The target is the PTS system fructose-specific transporter subunit IIA.

Target sequence: MKLLQLEHIEFDVTVENKDALFTYLANKLYDLNRVTGANEIKEALLKREKDISTGVGDGIGIPHTKDSSVLFPTVLYLRLKEVVPYEALDGISVKDVFCIVMPTSYNKEHLVILSKIAQALLDETKAKLIRTEENKEVVFEALKKEIMSVWN

Starting minibinder sequence: QEEEEEEEEEEEFLLLLTFEALSKLIERWAEEEEEEDDDDDDEIEELFEYMLQRVLRLFFQRRRQ

Predicted structure:
Amino acid sequence: MKLLQLEHIEFDVTVENKDALFTYLANKLYDLNRVTGANEIKEALLKREKDISTGVGDGIGIPHTKDSSVLFPTVLYLRLKEVVPYEALDGISVKDVFCIVMPTSYNKEHLVILSKIAQALLDETKAKLIRTEENKEVVFEALKKEIMSVWN
Amino acid sequence: QEEEEEEEEEEEFLLLLTFEALSKLIERWAEEEEEEDDDDDDEIEELFEYMLQRVLRLFFQRRRQ
Repeated sequence: MKLLQLEHIEFDVTVENKDALFTYLANKLYDLNRVTGANEIKEALLKREKDISTGVGDGIGIPHTKDSSVLFPTVLYLRLKEVVPYEALDGISVKDVFCIVMPTSYNKEHLVILSKIAQALLDETKAKLIRTEENKEVVFEALKKEIMSVWN
Repeated sequence: QEEEEEEEEEEEFLLLLTFEALSKLIERWAEEEEEEDDDDDDEIEELFEYMLQRVLRLFFQRRRQ
């Protein structure tokens, strides 16, 4: 099972609020057979989010967790149709979601994936391509290039 | 005004250098093979994770329009 596949990328996603976003992520992971239970992975993502919010500004959220419900390392990328309030204290809203879930049998690999995504987002040219390109296959190849260079 | 612009450019440059250094430290640390139940490794993992998010937040704060 590959870390990133074309069906892990969704455009024009509509969710009403942050809780609905995490429900959407969990159901997507479950429907893709990446996790053993939608409720379990949602709770894990929310538990990680409560520790310190994964909203990083510029409309970007990077919800991530390691959990025993995860069967295979997975990255999801969602473009939301409308921004979603994500962290009220800091006034952060999210429109682009990079979700990373990892089995607990993996050690440090989620940090490497996070670092690669961050590197791409700090590069204006790469970020523009990933976040604005309308052709899903082009976005998939661009993102794959960034995060699978260390993941065969 | 020029002095303020120079300080802002210096801060952005330092942030990018900090991010690059952090990314390299994460990659080196991840390449080390260790047992997963080491409590110190969990604390180091959490620290790297928070620092990465913090640097991203600071970088994007500077870019607000």

All structures, and all judgments of whether a swap strengthens, weakens or preserves binding, are computed rather than measured.

## Mutant 1

The F19T/E45S/E46N/L56E mutant is predicted to bind far more weakly than the starting design. It cannot be placed reliably on the target, so only the old contacts offer clues. Binder Phe19 and Leu56 both rest on target Ala118 and Leu122, a nonpolar patch probably ill suited to glutamate. Serine also cannot reproduce the salt bridge from binder Glu45 to target Lys66.

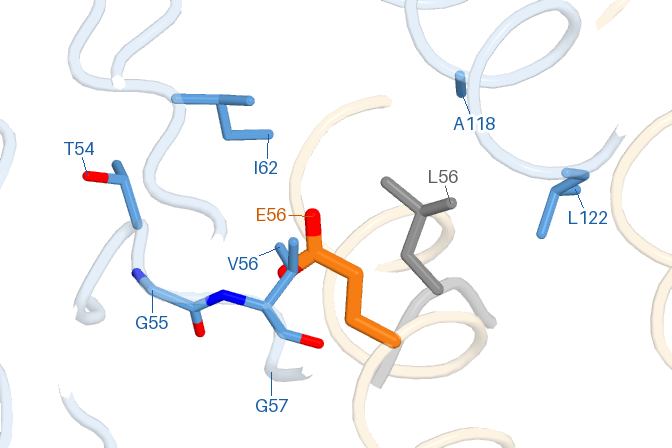
L56E laid onto the starting pose near target Val56, Ala118 and Leu122, with the old side chain gray, the new one orange and target residues blue. Only one of the repeated predictions is pictured each time, with dashes for its possible hydrogen bonds; only those that persist from model to model count as bonds in the text.

## Mutant 2

The modelled interface of E27D/A30V/F59Y is about as good as that of the starting design, which is retained. Shortening binder Glu27 costs its salt bridge to target Lys116. Binder Val30 reaches target Val112 as binder Ile26 lets go of it, and tyrosine keeps phenylalanine's contact with target Leu122.

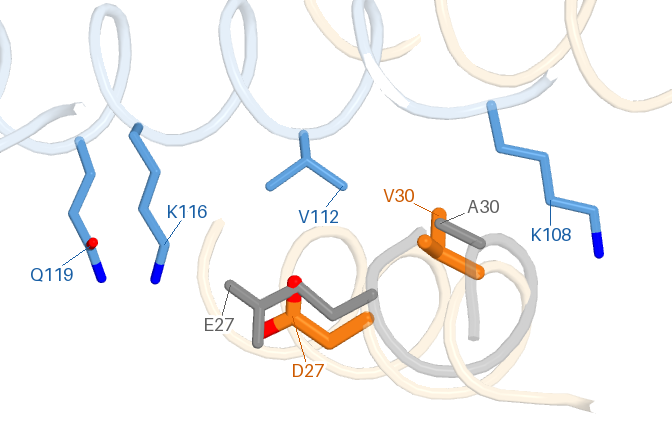
A30V and E27D beside target Lys108, Val112 and Lys116.

## Mutant 3

If W29Y/E49Q/Q53N/R57S goes ahead, the starting design is expected to remain the better binder. No dependable pose emerges. The original binder residues Glu49, Gln53 and Arg57 form a polar network with target Arg48, His64, Asp90 and the backbone of Ser53 and Gly55, which uncharged or shorter replacements may fail to sustain.

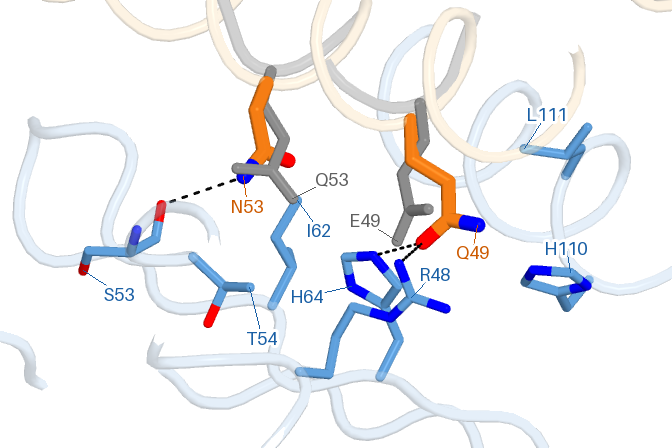
Q53N and E49Q near target Arg48, Ser53 and His64.

## Mutant 4

Built from the starting design, E27I/Q53H/F60L is the weaker binder in the predictions. Its placement is uncertain. Histidine may not reproduce the hydrogen bonds of binder Gln53, and leucine offers less surface than binder Phe60 to the target loop spanning Val56 to Ile60.

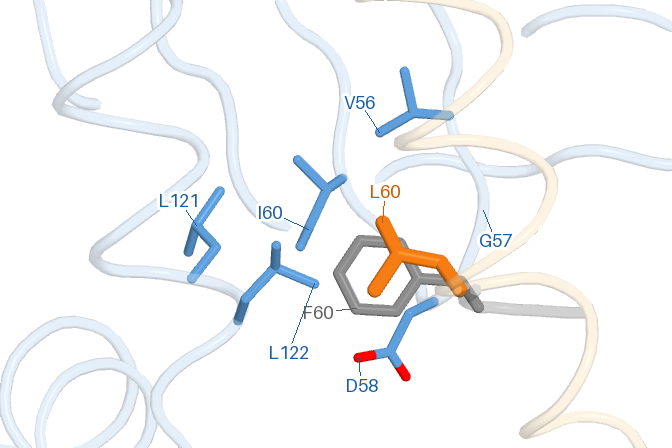
F60L against target Val56, Gly57, Asp58 and Ile60.

## Mutant 5

The computed effect of E4K/S23L/A30V/F59Y on binding is favorable, making it the best design so far. Binder Leu23 trades serine's hydrogen bond to target Ser115 for packing against target Ser115 and Gln119, while binder Lys4 has no lasting contact. The other two swaps make the same contacts as in the neutral mutant 2. Burial of the leucine is therefore a plausible source of the gain, although it is not tested alone.

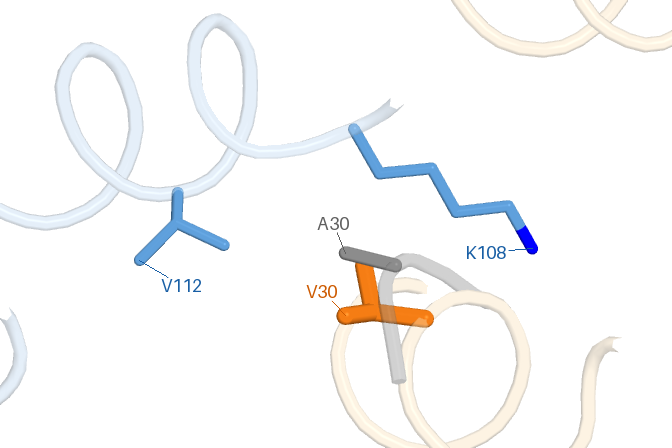
A30V beside target Lys108 and Val112.

## Mutant 6

V30L/Y50W is predicted to bind more weakly than the best design so far. Leucine touches the same target residues as valine. Tryptophan stays on target Ile52 but loses the tyrosine's packing against target Arg48 and its hydrogen bond to target Asp51, suggesting that a phenol better suits this partly polar site.

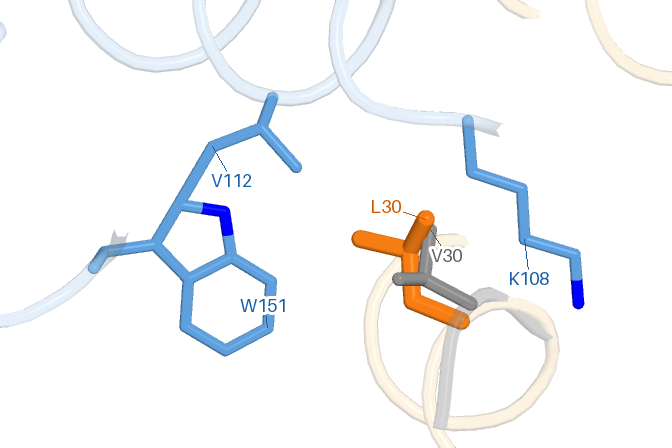
V30L near target Lys108, Val112 and Trp151.

## Mutant 7

For E33Q/E45L/E46Q/F60L, the modelled interface is likely worse than that of the best design so far. The glutamines add hydrogen bonds with target Lys108 and Asp51, and E46Q removes a negative charge near the latter. These gains seem outweighed: binder Leu45 forfeits the salt bridge to target Lys66, and binder Leu60 no longer covers target Gly57 and Ile60.

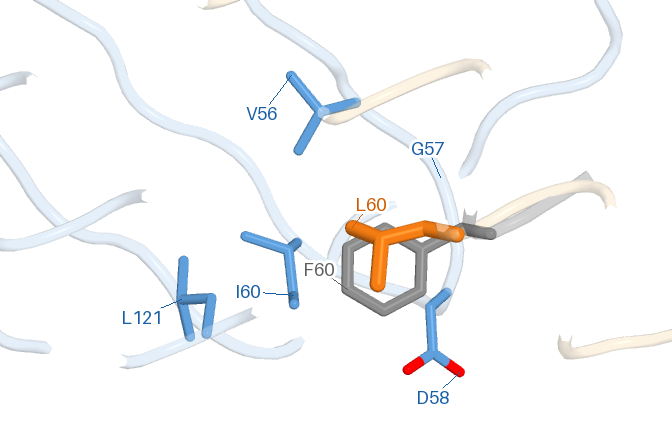
F60L at the target loop from Val56 to Ile60, near Leu121.

## Mutant 8

With F19V/E45A/F48Y/R57L in place, the binder is expected only to match the best design so far, and the swaps are not kept. Binder Val19 retains just target Leu122, while binder Leu57 exchanges arginine's polar contacts for added packing on target Ile92. Alanine gives up the salt bridge to target Lys66, but binder Asp42 takes it over, perhaps compensating.

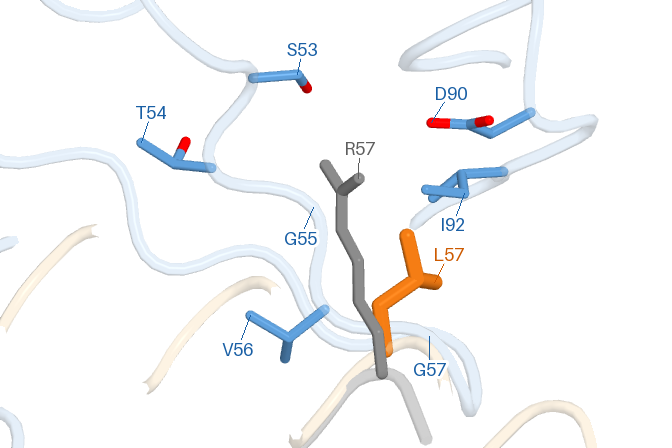
R57L near target Val56, Asp90 and Ile92.

## Mutant 9

W29F/E45Q/R54A, built from mutant 5, is predicted to be the stronger binder and becomes the best design so far. Binder Phe29 preserves tryptophan's contacts with target Lys108 and Leu111, and binder position 54 has no stable partner before or after. Binder Gln45 leaves target Lys66 to hydrogen bond with target Asn107 and His110. An amide, which both donates and accepts hydrogen bonds, may suit these neighbors better than a carboxylate.

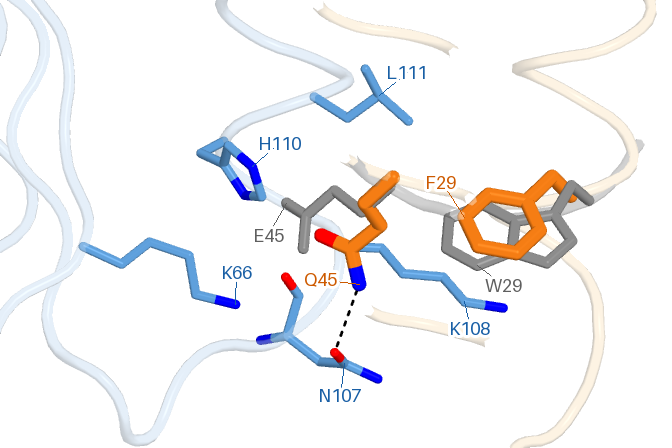
E45Q and W29F among target Lys66, Asn107, Lys108, His110 and Leu111.

## Mutant 10

The predicted effect of F19L/E49M on binding is unfavorable. Methionine packs against target His64 and His110, but cannot replace the glutamate's hydrogen bonds to them or its salt bridge to target Arg48. Binder Leu19 also loses target Ala118 and Gln119, so either swap could contribute.

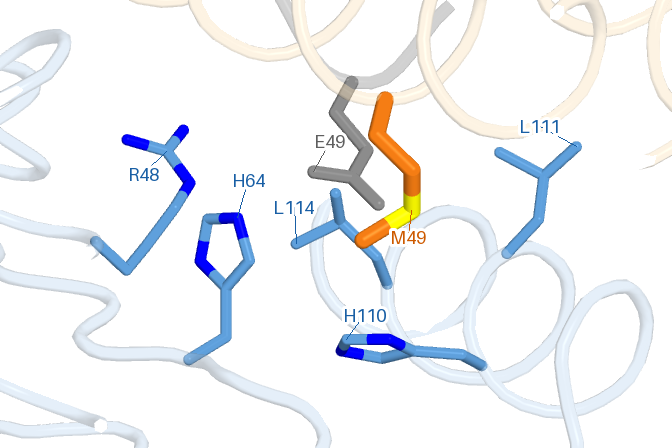
E49M near target Arg48, His64 and His110.

## Mutant 11

F29D/V30I/F60Y is computed to bind far more weakly than the best design so far. The contacts explain this poorly, since binder Asp29 gains a salt bridge to target Lys108, isoleucine packs on that same lysine, and binder Tyr60 hydrogen bonds to the backbone of target Leu121. One possible cost is the loss of aromatic cover over target Leu111.

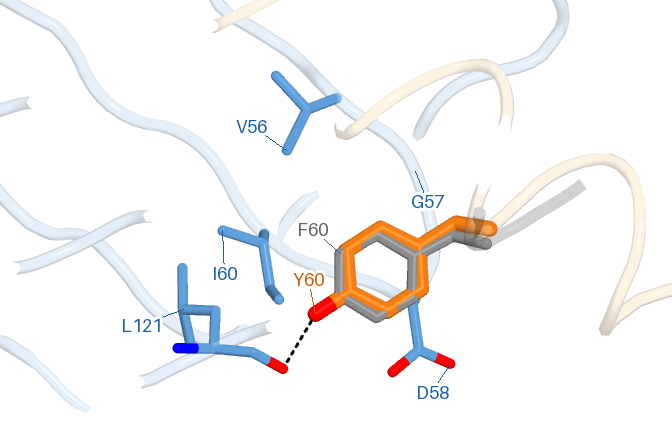
F60Y near target Val56, Asp58, Ile60 and Leu121.

## Mutant 12

The modelled interface of F29Y/Y59V is likely better than that of mutant 9, so this becomes the best design so far. Binder Tyr29 still lies against target Lys108 and Leu111, and binder Val59 against target Leu122. These unchanged partners do not explain the gain, though added packing by binder Leu23, Gln45 and Glu49 hints at a closer overall fit.

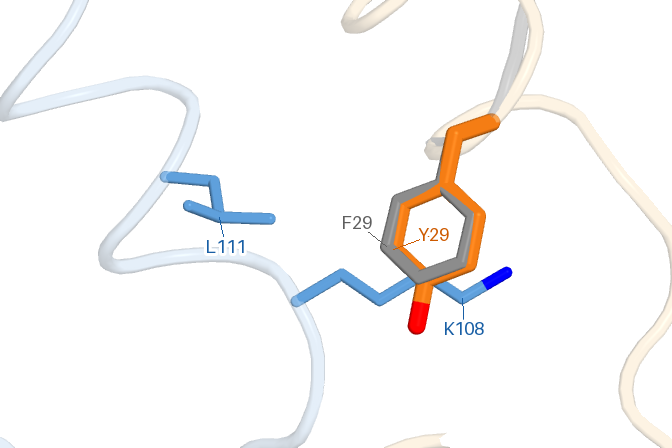
F29Y beside target Lys108 and Leu111.

## Mutant 13

If L16I/E32Q/E49Y/L52F goes ahead, the best design so far is expected to remain much the better binder. Binder Tyr49 finds new partners, including target Ile52 and Ile62, but both it and binder Gln53 lose their links to target Arg48. Binder Phe52 adds packing on target Ala118, apparently too little to offset the disrupted polar network. The other two swaps loosen contacts with target Leu122 and Lys108.

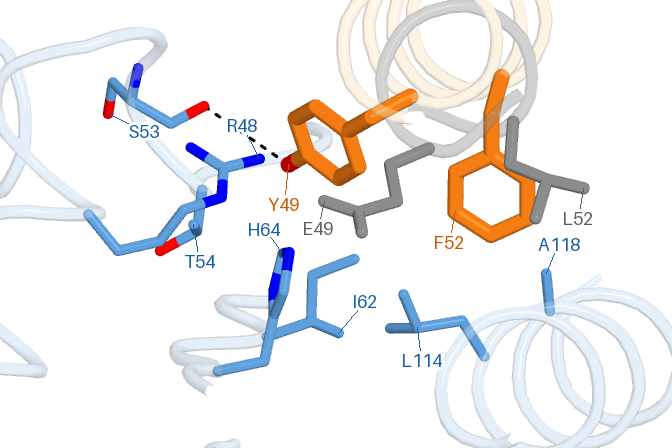
E49Y and L52F among target Arg48, Ile62, His64, Leu114 and Ala118.

## Mutant 14

Made from the best design so far, D41H/E49H is the weaker binder by prediction. Binder position 41 only grazes the target in either form. Binder His49 keeps a hydrogen bond to target His64 but loses the one to target His110 and the salt bridge to target Arg48, again suggesting that this site prefers a carboxylate.

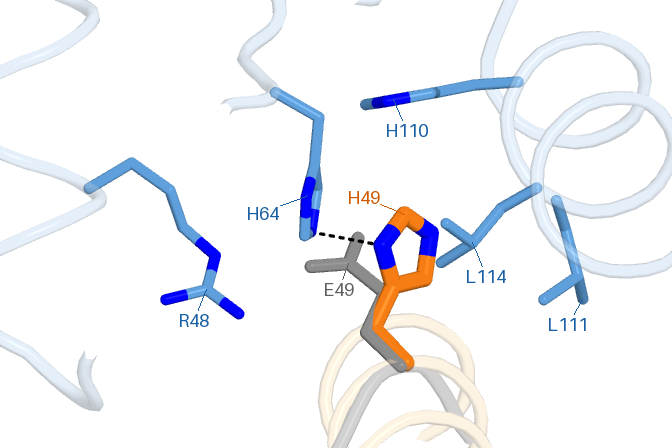
E49H near target Arg48, His64 and His110.

## Mutant 15

The computed effect of F19L/F48Q/R57M/F60L on binding is strongly unfavorable. Both leucines cover less of the target than the rings they replace, and binder Gln48 sets a polar group against target Leu111. Methionine also drops arginine's hydrogen bond to the backbone of target Gly55. The losses probably accumulate.

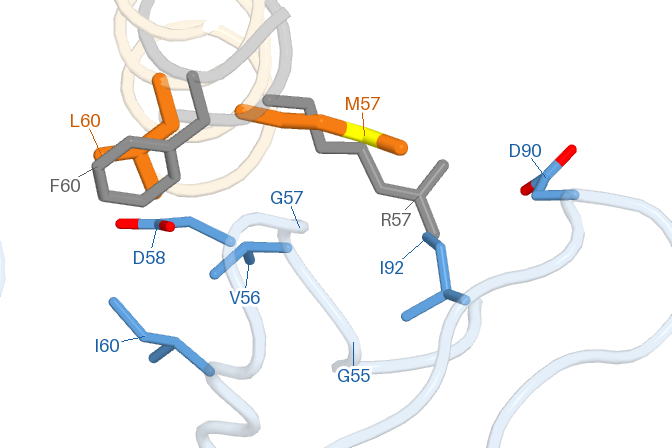
F60L and R57M near target Gly55, Val56, Asp58 and Ile60.

## Mutant 16

F19E/E27D is predicted to bind more weakly than the best design so far. Binder position 27 has no persistent contact either way. Binder Glu19 loses target Ala118 and Gln119 and brings a charge against nonpolar target Leu122, making it the likelier cause.

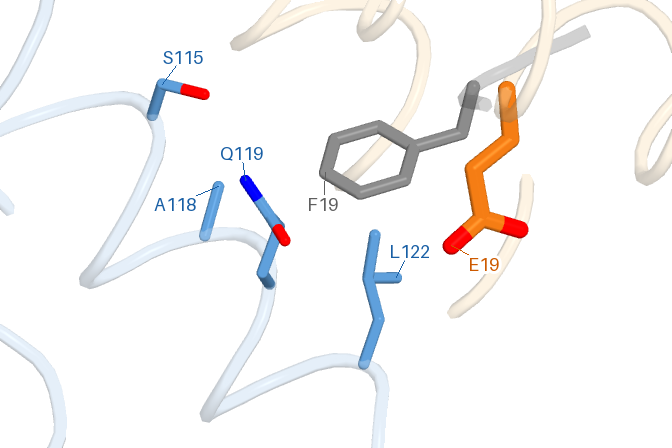
F19E beside target Ala118, Gln119 and Leu122.

## What the target favors

The best design overall is mutant 12, which differs from the start by E4K/S23L/W29Y/A30V/E45Q/R54A/F59V. It is predicted to bind far better than the starting design, through a confidently modelled interface.

Final sequence: QEEKEEEEEEEEFLLLLTFEALLKLIERYVEEEEEEDDDDDDEIQELFEYMLQAVLRLVFQRRRQ

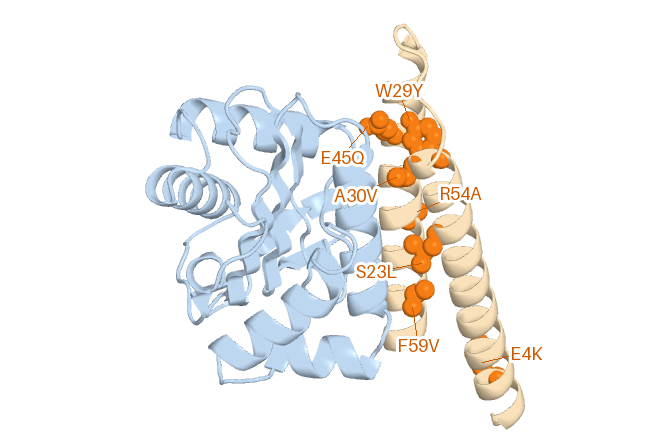
The final complex, with the target pale blue, the binder pale orange and side chains that differ from the start shown as orange spheres.

The predictions favor a polar center surrounded by nonpolar packing, although no swap is tested alone. At the center, binder Glu49 engages target Arg48, His64 and His110, supported by binder Gln53, and every mutant replacing either fares worse. Nearby, the best design uses an amide at binder position 45 and tyrosine at 50.

Around this center, the predictions favor phenylalanine at binder position 60 over the target's Val56 loop, and aromatic rings at binder positions 29 and 48 over target Leu111. Aliphatic side chains at binder positions 23, 30, 52, 56 and 59 line the target helix from Val112 to Leu122. Binder Phe19 and Arg57 are reasonable to keep, though one neutral mutant replaces both. The changes to avoid, on these predictions, are removing the central carboxylate, shrinking binder Phe60 to leucine, and placing acidic residues at binder positions 19, 29 or 56, where they face nonpolar target surface.